The target is a DUF5666 domain-containing protein from Bacteria candidate phyla.

Target sequence: MTNTDKWEKVEMAPTWDFEESSEMIGTFIITEDKVGPNESKMHTFDVEGSIFGVWGNTVLDDRLKQVQPGDKAKIVYVGLEKSEKSGREYKNFEVYRSKKIGKSDES

Starting binder: NPPPGAEAFRIPFSRGMPEEDRALVRAFLKHLEFQPGVVWEPDRGEVVIYVDPNAPRVARLVRQFEEAFDARRRAQ

The two are predicted to dock like this:
């Protein structure tokens, strides 16, 4: 063998399979821009000690704007929906952020 | 130990920090295990992250986290 190329494995965190489990609950870590050949966003979460990526789309990216690193969030895959503007299908999601009510008494 | 020419980033990481902040740093470091060209080590109240100059994407990711984490701490 005269192959002199050196190869480096390109690794990515596993992605959450919303088809298998439509609900993901985790702590948001960070969004990485320009991931892959399509320059997509990847939102990275800590789910019970394991790291999972969630591929972005226009809907999900917009709804995650209010989630900051360290926030506990729930993402629910609602299903495929059709855009009224373009007629194309997109994956729709609902996003919830855990509100940690501090120890401010309401007494 | 660090790669030649590595860029270094310093992230606060001490026993006096809220556990939620410490957990976030640990989660980010675990995420870095999936990235090429990066190593880190503890250094008295900090974690120092070293990024290979040939891995600018990872450096951008670490800088992004550094800034976001700093902003989070100031808001608390």
């Amino acid at each position: 063998m005269t192959n002199t190329d050196k190869w480096e494995k390109v690794e990515m965190a596993p992605t959450w399979d919303f088809e298998e489990s439509s609900e993901m609950i985790g702590t948001f870590i960070i969004t990485e821009d320009k991931v892959g050949p399509n320059e997509s966003k990847m939102h990275t979460f800590d789910v019970e000690g394991s790291i999972f990526g969630v591929w972005g789309n226009t809907v999900l990216d917009d709804r995650l704007k209010q989630v900051q690193p360290g926030d506990k969030a729930k993402i629910v895959y609602v299903g495929l929906e059709k855009s009224e503007k373009s007629g194309r299908e997109y994956k729709n999601f609902e996003v919830y952020r855990s509100k940690k009510i501090g120890k401010s008494d309401e007494s | 130990n660090p790669p030649p020419g590595a860029e270094a980033f310093r992230i606060p990481f001490s026993r006096g920090m809220p556990e939620e902040d410490r957990a976030l740093v640990r989660a980010f470091l675990k995420h870095l295990e999936f990235q090429p060209g990066v190593v880190w080590e503890p250094d008295r109240g900090e974690v120092v992250i070293y990024v290979d100059p040939n891995a600018p994407r990872v450096a951008r990711l670490v800088r992004q986290f550094e800034e976001a984490f700093d902003a989070r701490r100031r808001a608390q």

Every structure and every effect on binding here comes from a prediction model, and none has been measured.

We begin by changing the binder's Phe65 to Glu, and predicted affinity decreases sharply. Phe65, on the second helix, rests against the target's Ile30, and with Glu the model cannot place the binder reliably. A carboxylate is probably a poor neighbour for that hydrophobic side chain, so the starting design remains our baseline.

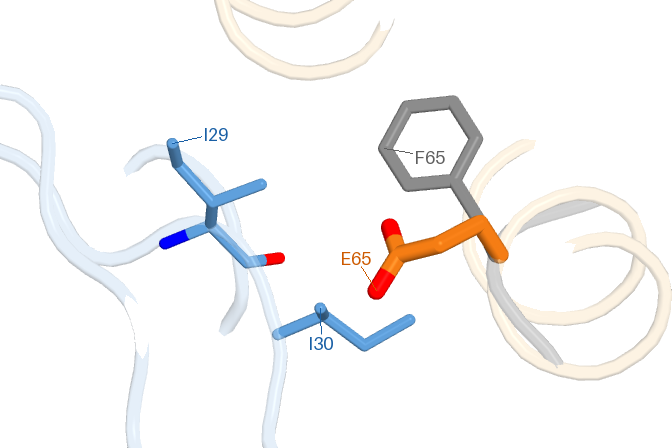
Phe65 to Glu, laid onto the earlier pose near target Ile29 and Ile30, with the old side chain gray, the new one orange and target residues blue. These views use one predicted model apiece and draw its polar contacts as dashes; the text goes by what most predictions agree on, which may be fewer bonds.

Next, on the first helix, Lys30 to Arg scores about level with the baseline. Lys30 hydrogen-bonds to the backbone of the target's Gly49 and lies against its Ile51. Arg keeps both interactions, leans on Gly49 and adds a salt bridge to the target's Asp46. The extra contacts bring no clear predicted gain, and Lys stays.

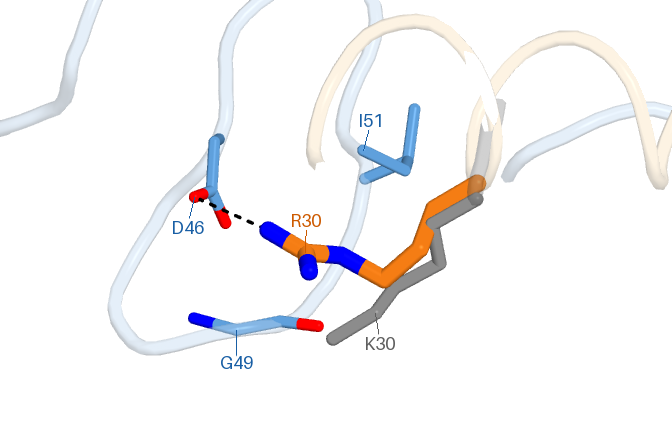
Lys30 to Arg, with target Asp46, Gly49 and Ile51.

With Lys30 to Leu, predicted affinity is lower. Leu still meets the target's Ile51, but its side chain has no hydrogen-bond donor, and the bond to Gly49 disappears. That suggests the polar tip of Lys matters, beyond the packing its carbon chain provides.

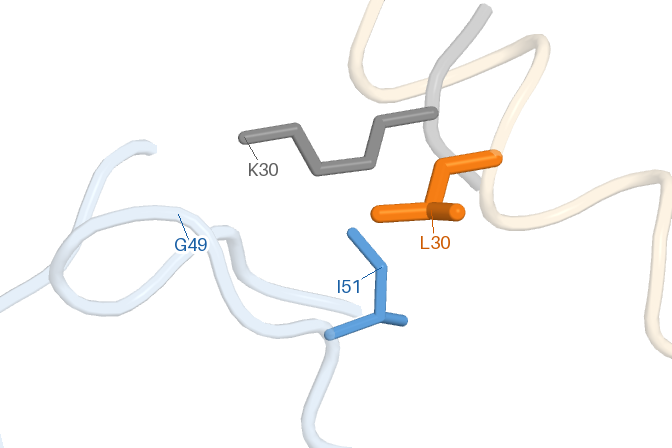
Lys30 to Leu, with target Gly49 and Ile51.

One position along, His31 to Lys scores far below the baseline. His31 sits against the target's Thr44, while the Lys variant has no dependable docking. A flexible, charged chain may be a poor substitute for a compact ring here.

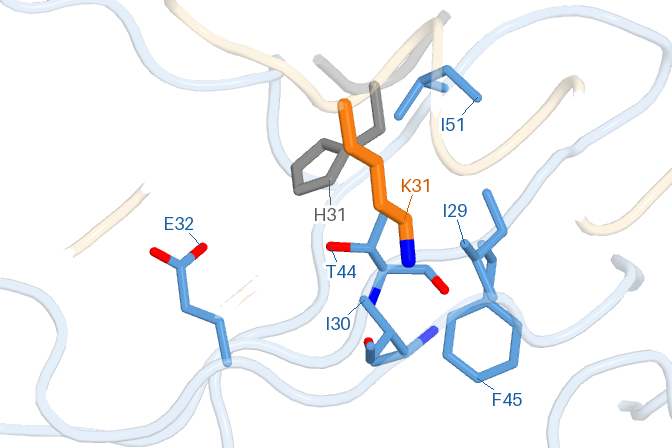
His31 to Lys, laid onto the earlier pose among target Ile29, Ile30, Glu32, Thr44, Phe45 and Ile51.

Now we change Leu24 to Ala, and predicted affinity decreases steeply. From the first helix, Leu24 covers the target's Pro69 and Gly70. With Ala, the position of the whole binder becomes uncertain, plausibly because a lone methyl group cannot reach across that surface.

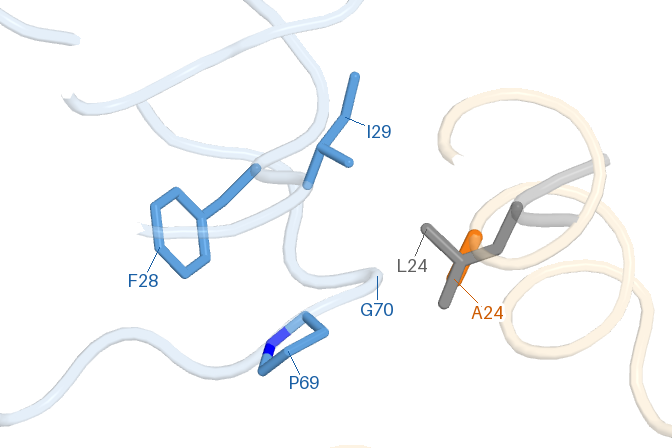
Leu24 to Ala, with target Phe28, Ile29, Pro69 and Gly70.

Back on the second helix, Phe65 to Leu is greatly inferior by the score. The model again finds no arrangement it trusts, although Leu is hydrophobic and might seem a fair partner for the target's Ile30. So charge cannot be the whole story at this position. The size or shape of the ring probably matters, either against the target or within the binder's own fold.

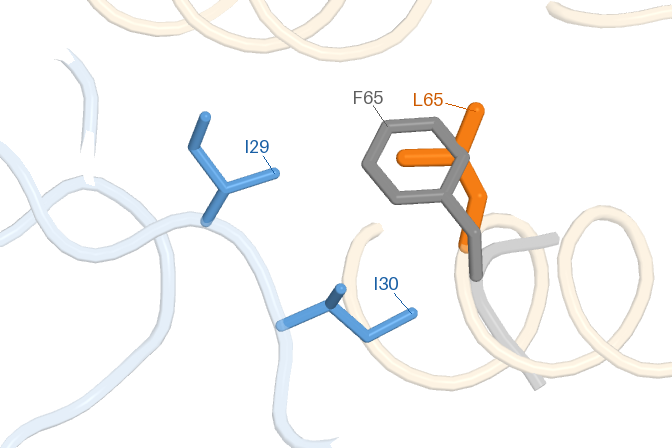
Phe65 to Leu, with target Ile29 and Ile30.

Further along that helix, Arg72 to Glu leaves predicted affinity much lower. Arg72 donates a hydrogen bond to the backbone of the target's Pro69. A carboxylate cannot do that job, which may be why the complex is no longer modelled with confidence.

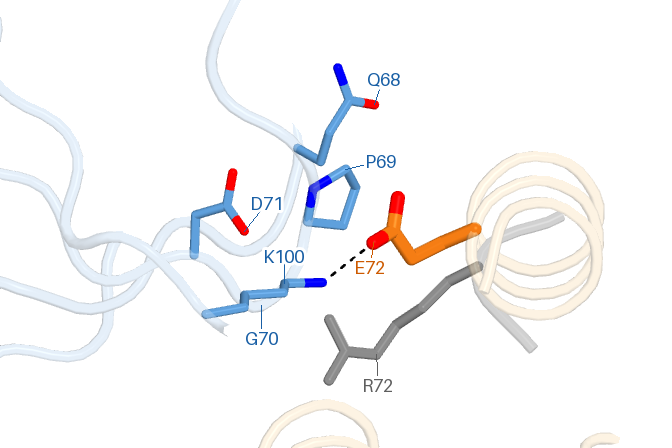
Arg72 to Glu, with target Gln68, Pro69, Gly70, Asp71 and Lys100.

The following round changes Arg72 to Tyr, and it too scores far below the baseline, with no settled binding mode. Tyr can donate a hydrogen bond, but from a rigid, uncharged ring. Together, the two substitutions suggest that reaching the target's Pro69 backbone takes the length, flexibility or charge of Arg.

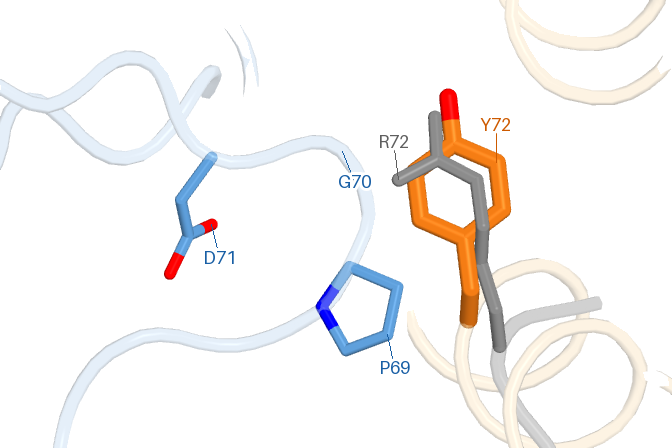
Arg72 to Tyr, with target Pro69, Gly70 and Asp71.

For Phe34 to Val, on the first helix, predicted affinity is essentially unchanged. Phe34 spreads over the target's Met12, Ala13, Pro14 and Ile51, whereas Val only grazes the stretch from Val10 to Ala13. The binder's Gln64 also stops packing against the target's Ile30. The contacts don't explain why so much loss costs so little. We keep Phe.

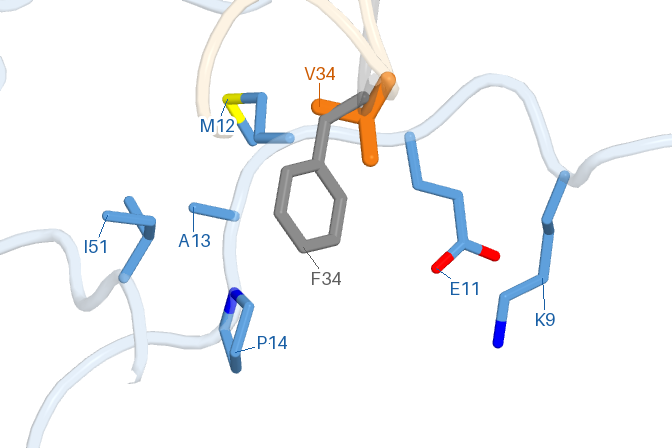
Phe34 to Val, with target Lys9, Glu11, Met12, Ala13, Pro14 and Ile51.

We then change Gln64 to Lys, and predicted affinity increases. Gln64, on the second helix, touches the target's Ile30 and hydrogen-bonds to the backbone of its Thr31. Lys preserves both, packs against Thr31 as well, and forms a salt bridge with the target's Asp33. The gain likely comes from pairing with that acid while giving nothing up. This design becomes the baseline.

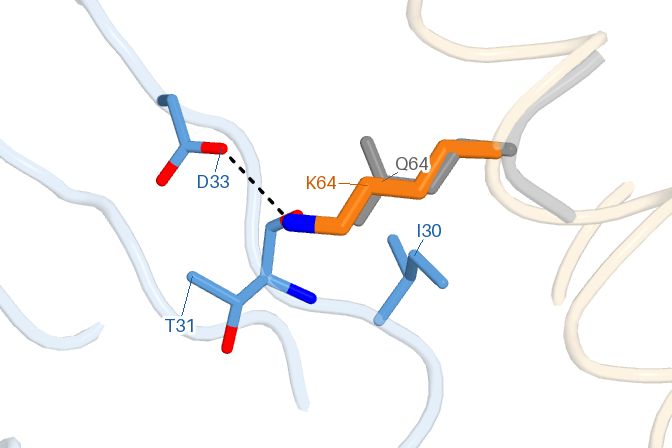
Gln64 to Lys, with target Ile30, Thr31 and Asp33.

Against it, Ala27 to Asn is inferior by the score, and by a wide margin. Ala27, on the first helix, nestles against the target's Ile29 and Asp46. Asn yields no trustworthy placement, perhaps because a larger, polar side chain has too little room there.

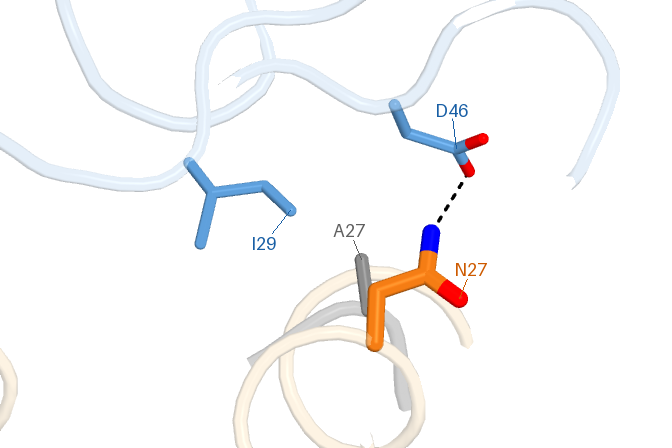
Ala27 to Asn, with target Ile29 and Asp46.

Changing Lys30 to Asp, we find predicted affinity is lower. Like Leu, Asp keeps contact with the target's Ile51 and loses the hydrogen bond to Gly49. The pattern suggests a preference for a long, positively charged donor, since Lys and Arg both make that bond and fare about equally.

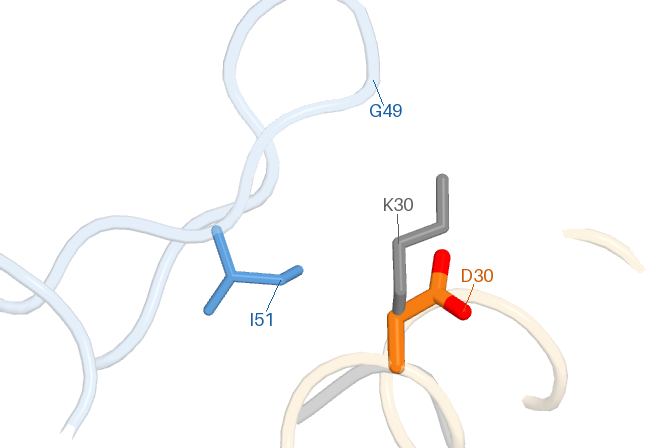
Lys30 to Asp, with target Gly49 and Ile51.

In the loop after the first helix, Pro36 to Ser scores above the baseline. Pro36 touches the target's Glu8 in the starting design, but has no consistent partner in the current baseline, and Ser only brushes the target's Lys9 and Glu11. Such faint contacts don't account for the gain, though freeing the loop from proline's rigidity might contribute. Ser36 joins Lys64 in the baseline.

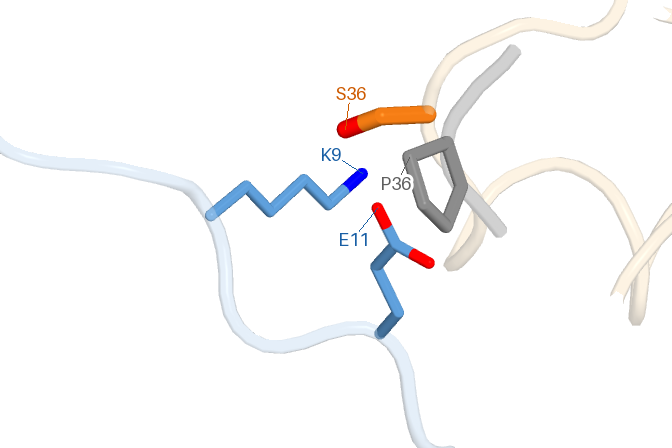
Pro36 to Ser, with target Lys9 and Glu11.

With Phe34 to Arg, predicted affinity holds roughly steady. Arg trades most of the ring's hydrophobic contacts for a salt bridge with the target's Glu11, keeping only the contact with Ala13, and the binder's Ser36 comes to rest on the target's Glu8. Since Val is tolerated too, this position appears permissive. Phe remains in place.

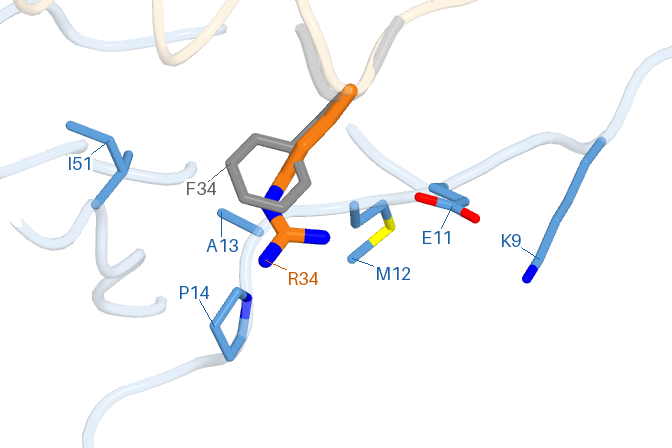
Phe34 to Arg, with target Lys9, Glu11, Met12, Ala13, Pro14 and Ile51.

On the second helix, we change Arg60 to Tyr, and predicted affinity decreases heavily. Arg60 has no regular contact with the target, and Tyr merely skims its Asp33. Elsewhere, the binder's Leu24 loses a contact it has in the baseline with the target's Ile29. These small shifts hardly explain so large a drop. One possibility is that Arg helps at a distance, through its charge near the target's Glu32 and Asp33.

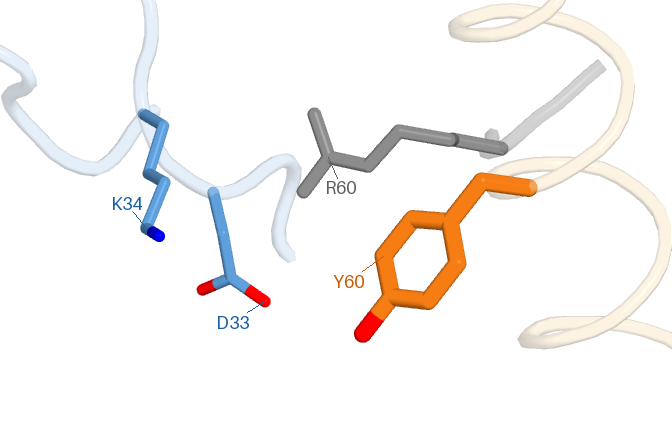
Arg60 to Tyr, with target Asp33 and Lys34.

Returning to the first helix, His31 to Phe is superior by the score. In the baseline, His31 lies against the target's Thr44 and Ile51, and Phe holds both while also reaching its Ile30. Around it, the binder's Arg57 gains packing on the target's Glu32, while Leu24 loses touch with the target's Ile29 and Phe65 with its Ile30. A larger, nonpolar ring seems to suit this largely hydrophobic patch, which also fits the poor showing of Lys. We carry Phe31 forward.

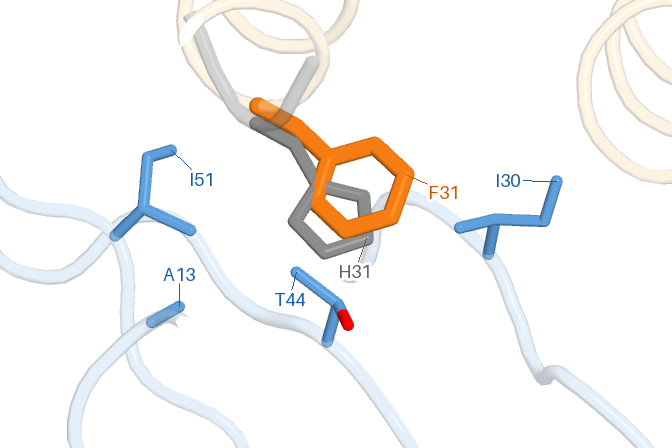
His31 to Phe, with target Ala13, Ile30, Thr44 and Ile51.

The best design overall therefore combines Gln64 to Lys, Pro36 to Ser and His31 to Phe. Its predicted affinity is much higher than that of the starting design, and its interface is modelled with confidence.

Final binder: NPPPGAEAFRIPFSRGMPEEDRALVRAFLKFLEFQSGVVWEPDRGEVVIYVDPNAPRVARLVRKFEEAFDARRRAQ

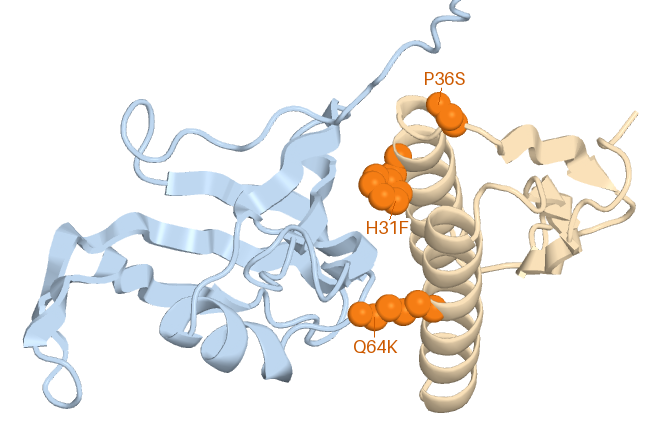
The whole final complex, with the target pale blue, the binder pale orange and the side chains that differ from the start as orange spheres.

So what does this target want? The predictions favor hydrophobic cover for its strand residues Ile29, Ile30, Thr44 and Ile51, and for the neighbouring Pro69 and Gly70. On the binder, that means an aromatic ring at 31, a side chain as small as Ala at 27 and the reach of Leu at 24. Phe28 and Leu61 add packing, though neither is varied here. Phe65 is also worth keeping, since both replacements fare badly, although its direct contact is absent from the final model.

Around that core, the predictions favor long, positively charged side chains. Lys or Arg at 30 bonds to the backbone of the target's Gly49, Arg72 to that of its Pro69, and Lys64 to that of its Thr31 while pairing with Asp33. The binder's Arg57, also untested, pairs with the target's Glu32. Arg is preferred to Tyr at 60 and Ser to Pro at 36, for reasons the contacts leave open, while position 34 accepts Phe, Val or Arg.

The predictions argue against putting charge at binder position 31 or 65, shrinking Leu24 or Phe65, crowding position 27 with a polar group, and giving up the basic side chains at 30, 60 and 72.